User: The target is a bacterial GIY-YIG nuclease family protein, possibly a single domain of it, and the binder is a nanobody.

Target sequence: MEYYVYVLRSTKFERNYVGFTRNVSKRLRQHKAGKNKSTKPYLSWKLLFFESFQTKAEALEREKFLKTGKGREYIKSAPWRN

Starting nanobody: QVQLQESGGGLVQPGGSLRLSCAASGLTLSSLNMGWFRQAPGKEREFVAMILSGDDYTDYADSVKGRFTISRDNGKNTVYLQMDSLKPEDTAVYYCAAAPRRGLWSPAESSYDSWGQGTQVTVSS

Co-folded model of the target and the binder:
Amino acid sequence: MEYYVYVLRSTKFERNYVGFTRNVSKRLRQHKAGKNKSTKPYLSWKLLFFESFQTKAEALEREKFLKTGKGREYIKSAPWRN
Amino acid sequence: QVQLQESGGGLVQPGGSLRLSCAASGLTLSSLNMGWFRQAPGKEREFVAMILSGDDYTDYADSVKGRFTISRDNGKNTVYLQMDSLKPEDTAVYYCAAAPRRGLWSPAESSYDSWGQGTQVTVSS
Repeated sequence: MEYYVYVLRSTKFERNYVGFTRNVSKRLRQHKAGKNKSTKPYLSWKLLFFESFQTKAEALEREKFLKTGKGREYIKSAPWRN
Repeated sequence: QVQLQESGGGLVQPGGSLRLSCAASGLTLSSLNMGWFRQAPGKEREFVAMILSGDDYTDYADSVKGRFTISRDNGKNTVYLQMDSLKPEDTAVYYCAAAPRRGLWSPAESSYDSWGQGTQVTVSS
């Protein structure tokens, strides 16, 4: 059983979004369709990366890290797309 | 590891169509994130399209969106790139690439650990 943490970047605003899900594809479609209150104002979004985990606790800990200042530095540290 | 072999490249006129195939062996495609990249002479290799493992979620470079379609046939262990409305700017060597679905993954070429040898696409009058 897998749990995922994913990071999106807005194509129009200087903003990242960090989320947790068990189904990356379904969650990405929900964001694109404007069905998430947190991401709807900053449409559209592109996927930077996701990471899989075997336990929910590991994924939630990673999500928490990615939402910190050090997590933001990590997100900036690599070209995740193109 | 997985072995990838591209086919279907060739010479085509502007406005024409071509379908690229990427046959995989060694691992099943359902366990892999797959992508297409291309490299024109004198340029860096660039992202074209990707398809996530276990699902039909796809994404495309802006330059090909609406013209190219990535798909997969797990029964034939093959990924396809349907290229329509081809332009001279699409001239490049096209590479198929694979990454494991577990762990860290992104669309960037550094996430893909297996690559085909490439197939040439030339769009010219």

How does this design sit on the target?

Expert: All structures and effects here are predicted, and none is measured. Numbering runs sequentially along each chain, without an antibody scheme.

CDR3 lies along a target strand, with G103 and W105 forming backbone hydrogen bonds to the target's S52 and F50. The loop's L104 and S106 rest on target F49 and W80, while P107 and A108 meet target R81. In CDR2, L52 touches target F50, Y57 lies against target S25 and L28, and D56 and D59 form salt bridges with target R29 and R81, respectively. Each trial is compared with the baseline, the best design so far.

User: What does L104→V do in CDR3?

Expert: It scores below the starting design, which remains the baseline. Leucine touches the target's F49, E51 and W80, whereas valine keeps only E51. The shorter side chain probably cannot reach the aromatic rings.

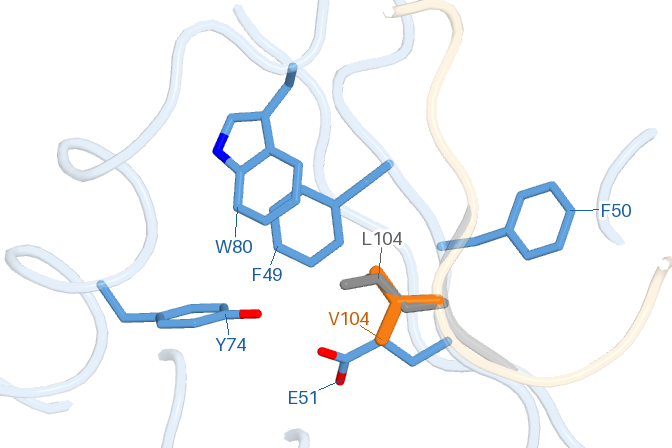
L104→V, with the old side chain in gray, the new one in orange, and target residues including F49, E51 and W80 in blue. Each close-up shows one of several predicted models, with close polar atoms joined by dashes; the text goes by what most predictions agree on, which may be fewer bonds.

User: What about D59→Q + R102→Y + G103→T + A108→F?

Expert: Predicted affinity falls, so the set is dropped. Q59 trades the salt bridge with target R81 for contacts with target K46 and L47. Y102 gains a hydrogen bond to target S52, but T103 keeps only part of glycine's bonding there. F108 touches target W80 without alanine's backbone bond. No single change can be blamed.

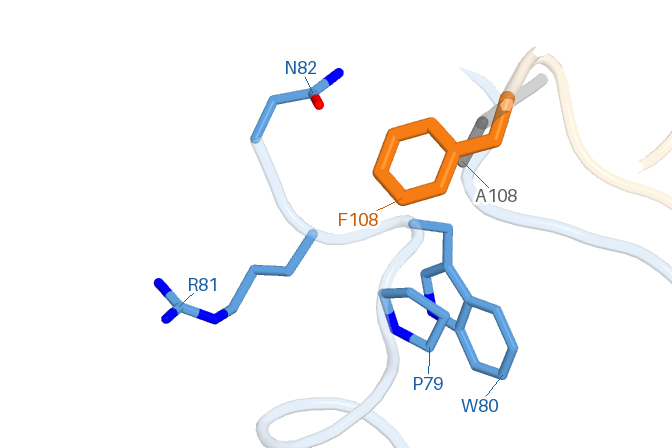
A108→F beside target W80, R81 and N82.

User: And N33→I in CDR1?

Expert: This is superior by the score and becomes the baseline. Asparagine only grazes the target's F50, while isoleucine packs against it, plausibly because a nonpolar side chain suits that ring. The binder's L52 and R102 also gain contact with target V24 and Q54, respectively.

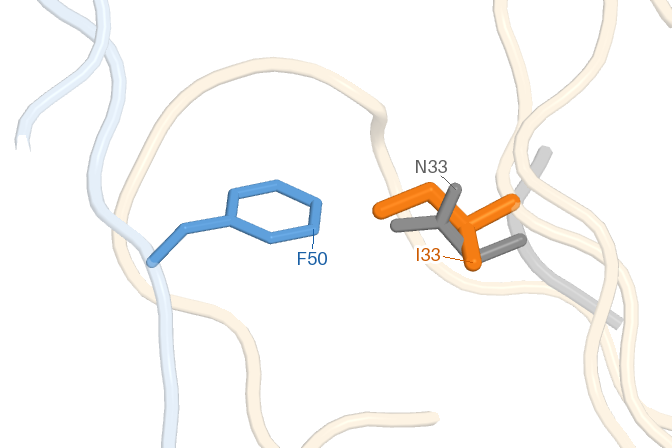
N33→I next to target F50.

User: How does I33→M + D59→Y + R102→N + A108→N fare?

Expert: Computed binding goes down sharply, and the baseline stands. M33 still touches target F50, but Y59 exchanges the salt bridge with target R81 for contact with target L47. N102 eases away from target Q54, and N108 loses the backbone bond to target W80. A looser hold around W80 and R81 may contribute, though the changes are not separated.

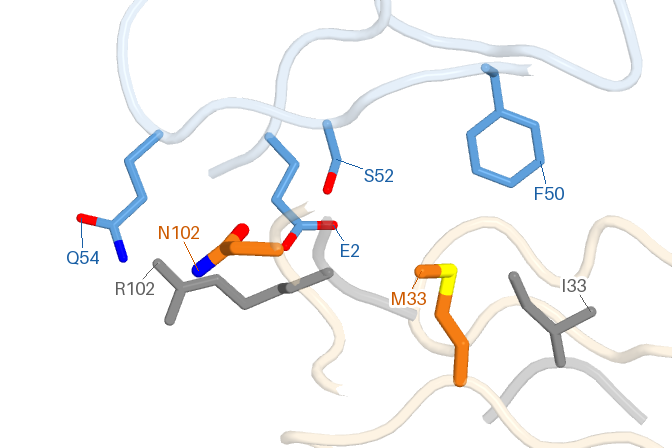
R102→N and I33→M with target E2, F50, S52 and Q54.

User: What happens with I33→R?

Expert: It scores far below the baseline, so isoleucine stays. Both residues touch the target's F50, and the contacts alone do not explain the drop. One possibility is the cost of burying a charge in a nonpolar spot.

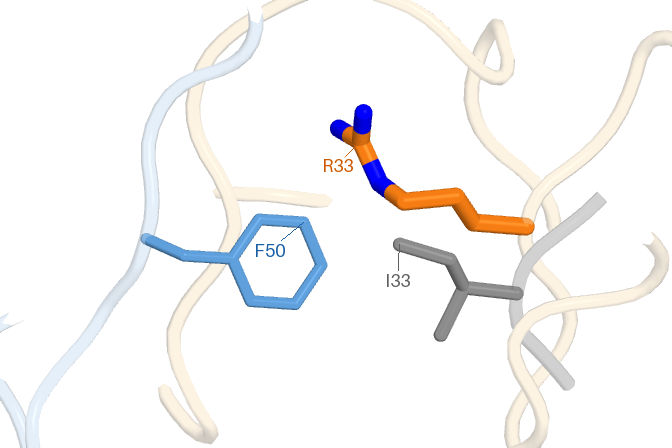
I33→R beside target F50.

User: What about Y57→N in CDR2?

Expert: This is expected to reduce affinity greatly and is not kept. Tyrosine lies against target S25, L28 and L47, with its backbone bonded to S25. Asparagine merely brushes target N23, V24 and S25, and the binder's D55 loses contacts with S25 too. A small polar residue seems unable to cover this largely hydrophobic patch.

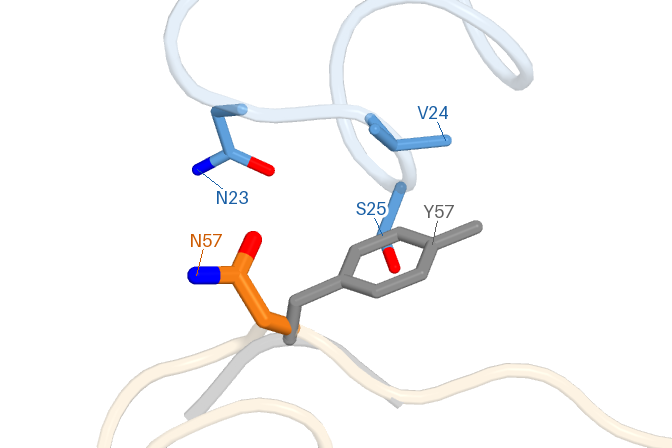
Y57→N near target N23, V24 and S25, with the old binder laid onto the new pose.

User: And D55→E?

Expert: Predicted affinity is essentially unchanged, so D55 remains. Aspartate hydrogen-bonds to target S25, including its backbone, while glutamate touches target N23 and bonds to the backbone of V24 and S25. Either acid appears able to accept hydrogen bonds at the start of this helix.

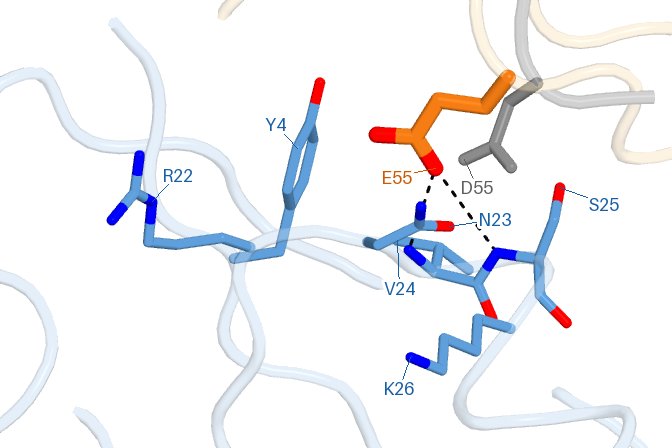
D55→E with target N23, V24 and S25.

User: What does Y57→L do?

Expert: Computed binding goes up, and L57 joins I33 in the baseline. Leucine gives up tyrosine's contacts with target L28 and L47 and its backbone bond to S25, settling against V24, S25 and F50. The binder's M50 now reaches target F50, and its Y60 backbone bonds to target R81. A compact hydrophobic residue may let the surfaces fit more closely.

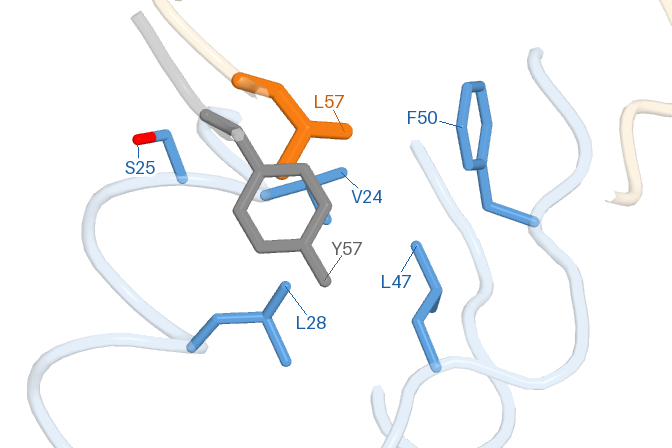
Y57→L among target V24, S25, L28, L47 and F50.

User: And L57→F?

Expert: It is inferior by the score, so leucine stays. Phenylalanine reaches target L28 and L47 and bonds through its backbone to S25, much as tyrosine does. It loses target F50, and the binder's Y60 loses its bond to target R81. This suggests that shape matters here as well as hydrophobicity.

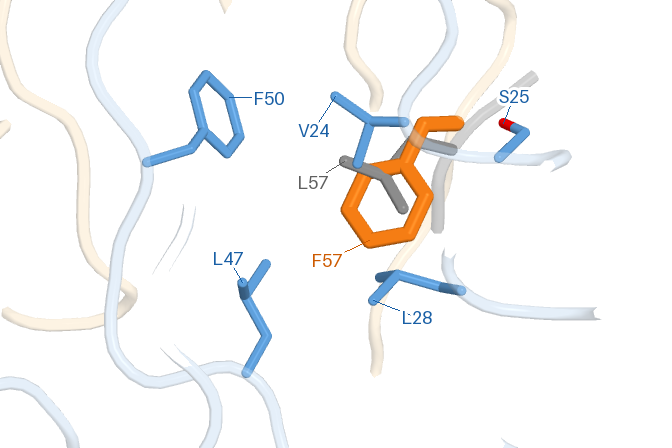
L57→F among target V24, S25, L28, L47 and F50.

User: What comes of S106→G in CDR3?

Expert: Predicted affinity falls steeply, and serine is retained. Serine nestles against the target's F49 and W80, while glycine hardly meets L48 and F49. The binder's A108 also loses its backbone bond to target W80. Removing the side chain probably leaves a gap and loosens the loop.

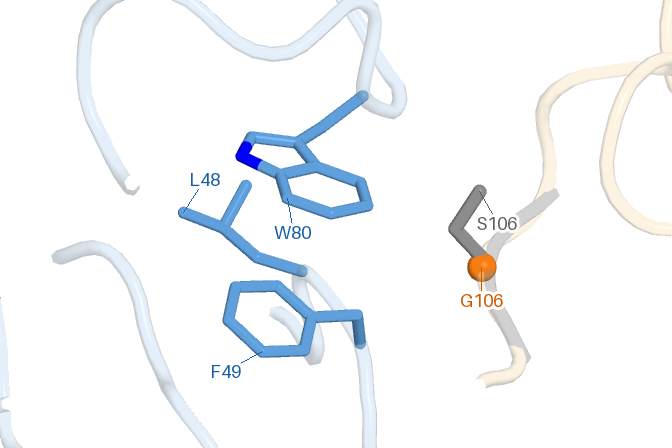
S106→G near target L48, F49 and W80.

User: How about M50→L + L57→F + G103→N + P107→V?

Expert: The combination scores far below the baseline and is discarded. In the baseline, these positions meet target V24, S25, F50, S52 and R81. The variant has no reliably predicted placement, so its contacts cannot be read. L57→F is unfavorable alone, but the others' shares are unknown.

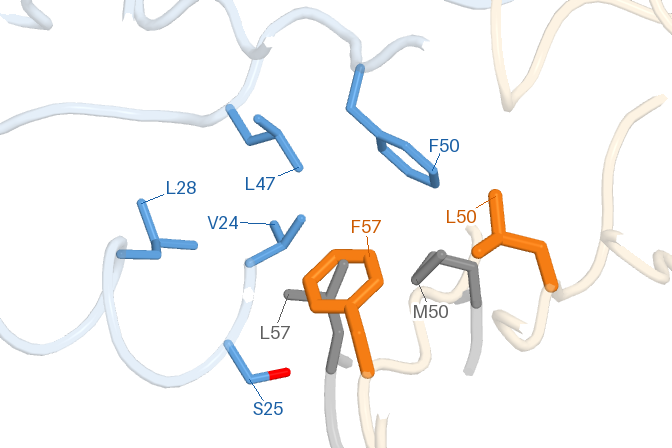
L57→F and M50→L with target V24, S25, L47 and F50.

User: What about L29→I in CDR1?

Expert: It scores level with the baseline, so L29 stays. Neither residue makes lasting contact with the target, which may be why the swap matters little.

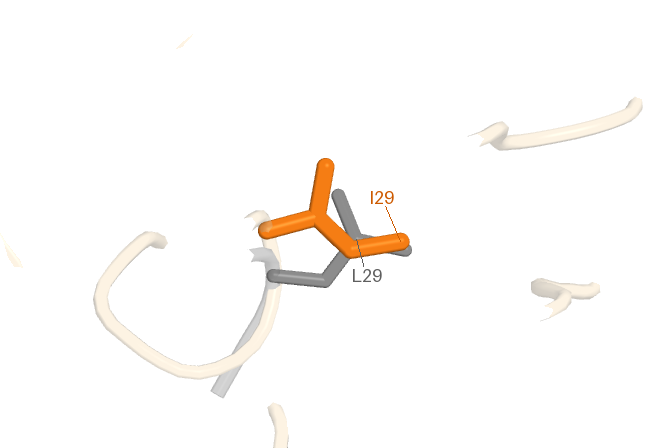
L29→I, with no target residue close enough to be drawn.

User: And G103→L + L104→R + S106→T + P107→T?

Expert: These changes are expected to reduce affinity severely and are not adopted. The original residues hold target F49, E51, S52, W80 and R81, whereas the variant cannot be placed with confidence. Rewriting so much of CDR3 may disrupt its pairing with the target strand.

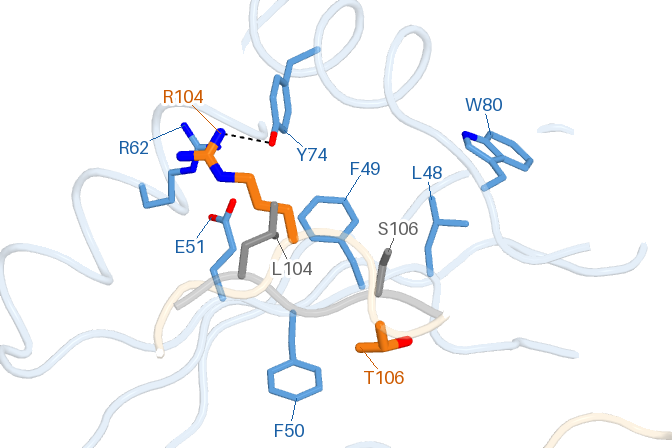
L104→R and S106→T near target F49, E51 and W80.

User: What does L52→W + L57→E + R101→V + R102→E do?

Expert: The set is far inferior by the score, leaving the baseline intact. The binder shifts, with W52 spreading over target V24, S25 and F50 and E57 leaving V24 and F50 to touch R29. V101 makes only faint contact. E102 replaces a salt bridge to target E2 with a nearby like charge, and the binder's D59 loses its bridge to target R81. Repulsion and lost packing could both contribute.

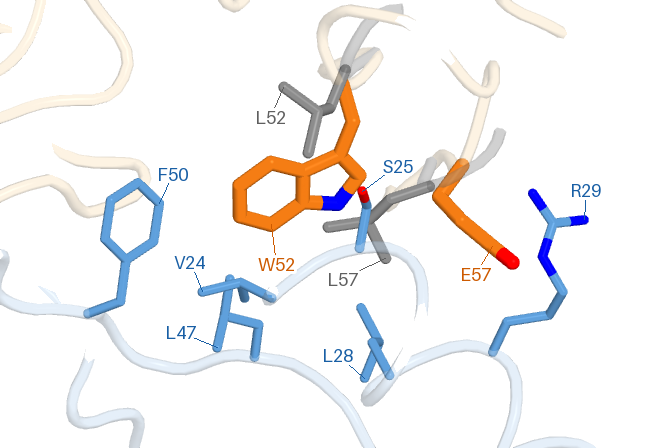
L57→E and L52→W near target V24, S25, R29 and F50, with the old binder laid onto the new pose.

User: And S30→N in CDR1?

Expert: Computed binding holds about steady, and the change is not taken up. Neither serine nor asparagine touches the target consistently.

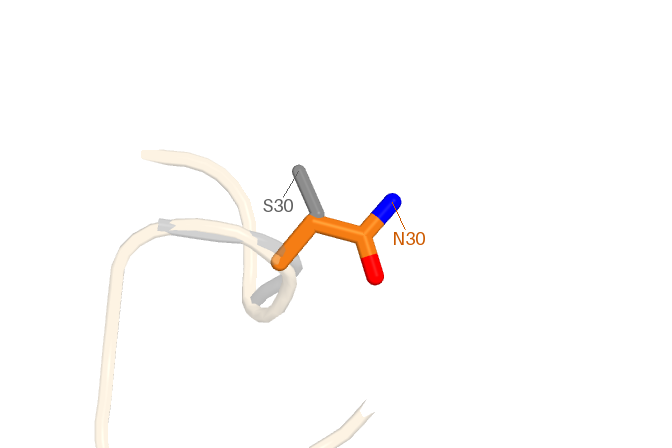
S30→N, with no target residue near enough to be shown.

User: What about T28→S + S30→N + G54→S + A108→M?

Expert: Predicted affinity rises, and all four enter the baseline. The binder's S28 and N30 make no steady target contact, and its S54 skims target Y4. M108 trades alanine's backbone bond to target W80 for packing along W80, R81 and N82, while the binder's D55 gains contacts with target V24 and S25. Methionine's reach is a plausible contributor, but no trial isolates it.

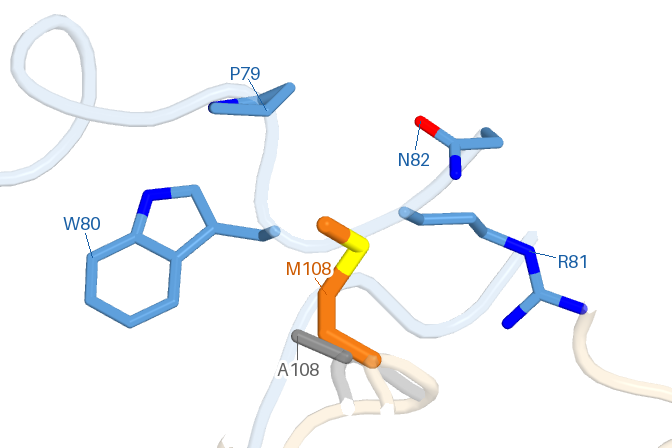
A108→M beside target W80, R81 and N82.

User: Which design is best overall?

Expert: The one carrying T28→S + S30→N + N33→I + G54→S + Y57→L + A108→M. It scores far above the start, with a confidently predicted interface.

Final nanobody: QVQLQESGGGLVQPGGSLRLSCAASGLSLNSLIMGWFRQAPGKEREFVAMILSSDDLTDYADSVKGRFTISRDNGKNTVYLQMDSLKPEDTAVYYCAAAPRRGLWSPMESSYDSWGQGTQVTVSS

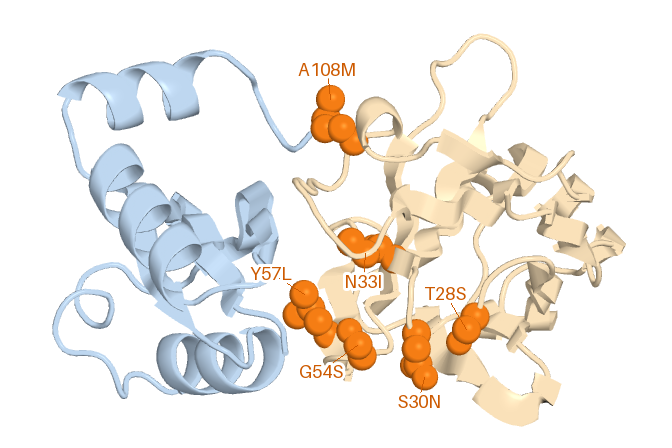
The whole final complex, with the target in pale blue, the binder in pale orange and side chains that differ from the start as orange spheres.

User: What does this target want from a binder?

Expert: The predictions favor nonpolar cover around target F50, supplied by the binder's I33, M50, L52, L57 and W105. They also favor CDR3 paired with the target strand through the G103 and W105 backbones, with leucine at 104 and serine at 106 against target F49 and W80. Methionine at 108 fits the target's tail, though its own contribution is uncertain.

Around this core, the favored design has an acid at 55 for the backbone of target V24 and S25, aspartate at 59 for target R81, and arginines at 101 and 102 near target E2.

The predictions argue against arginine at binder position 33, asparagine or an aromatic ring in place of L57, and trimming L104 or S106. On evidence from combined changes only, they also discourage replacing G103 or D59, or placing an acid beside target E2.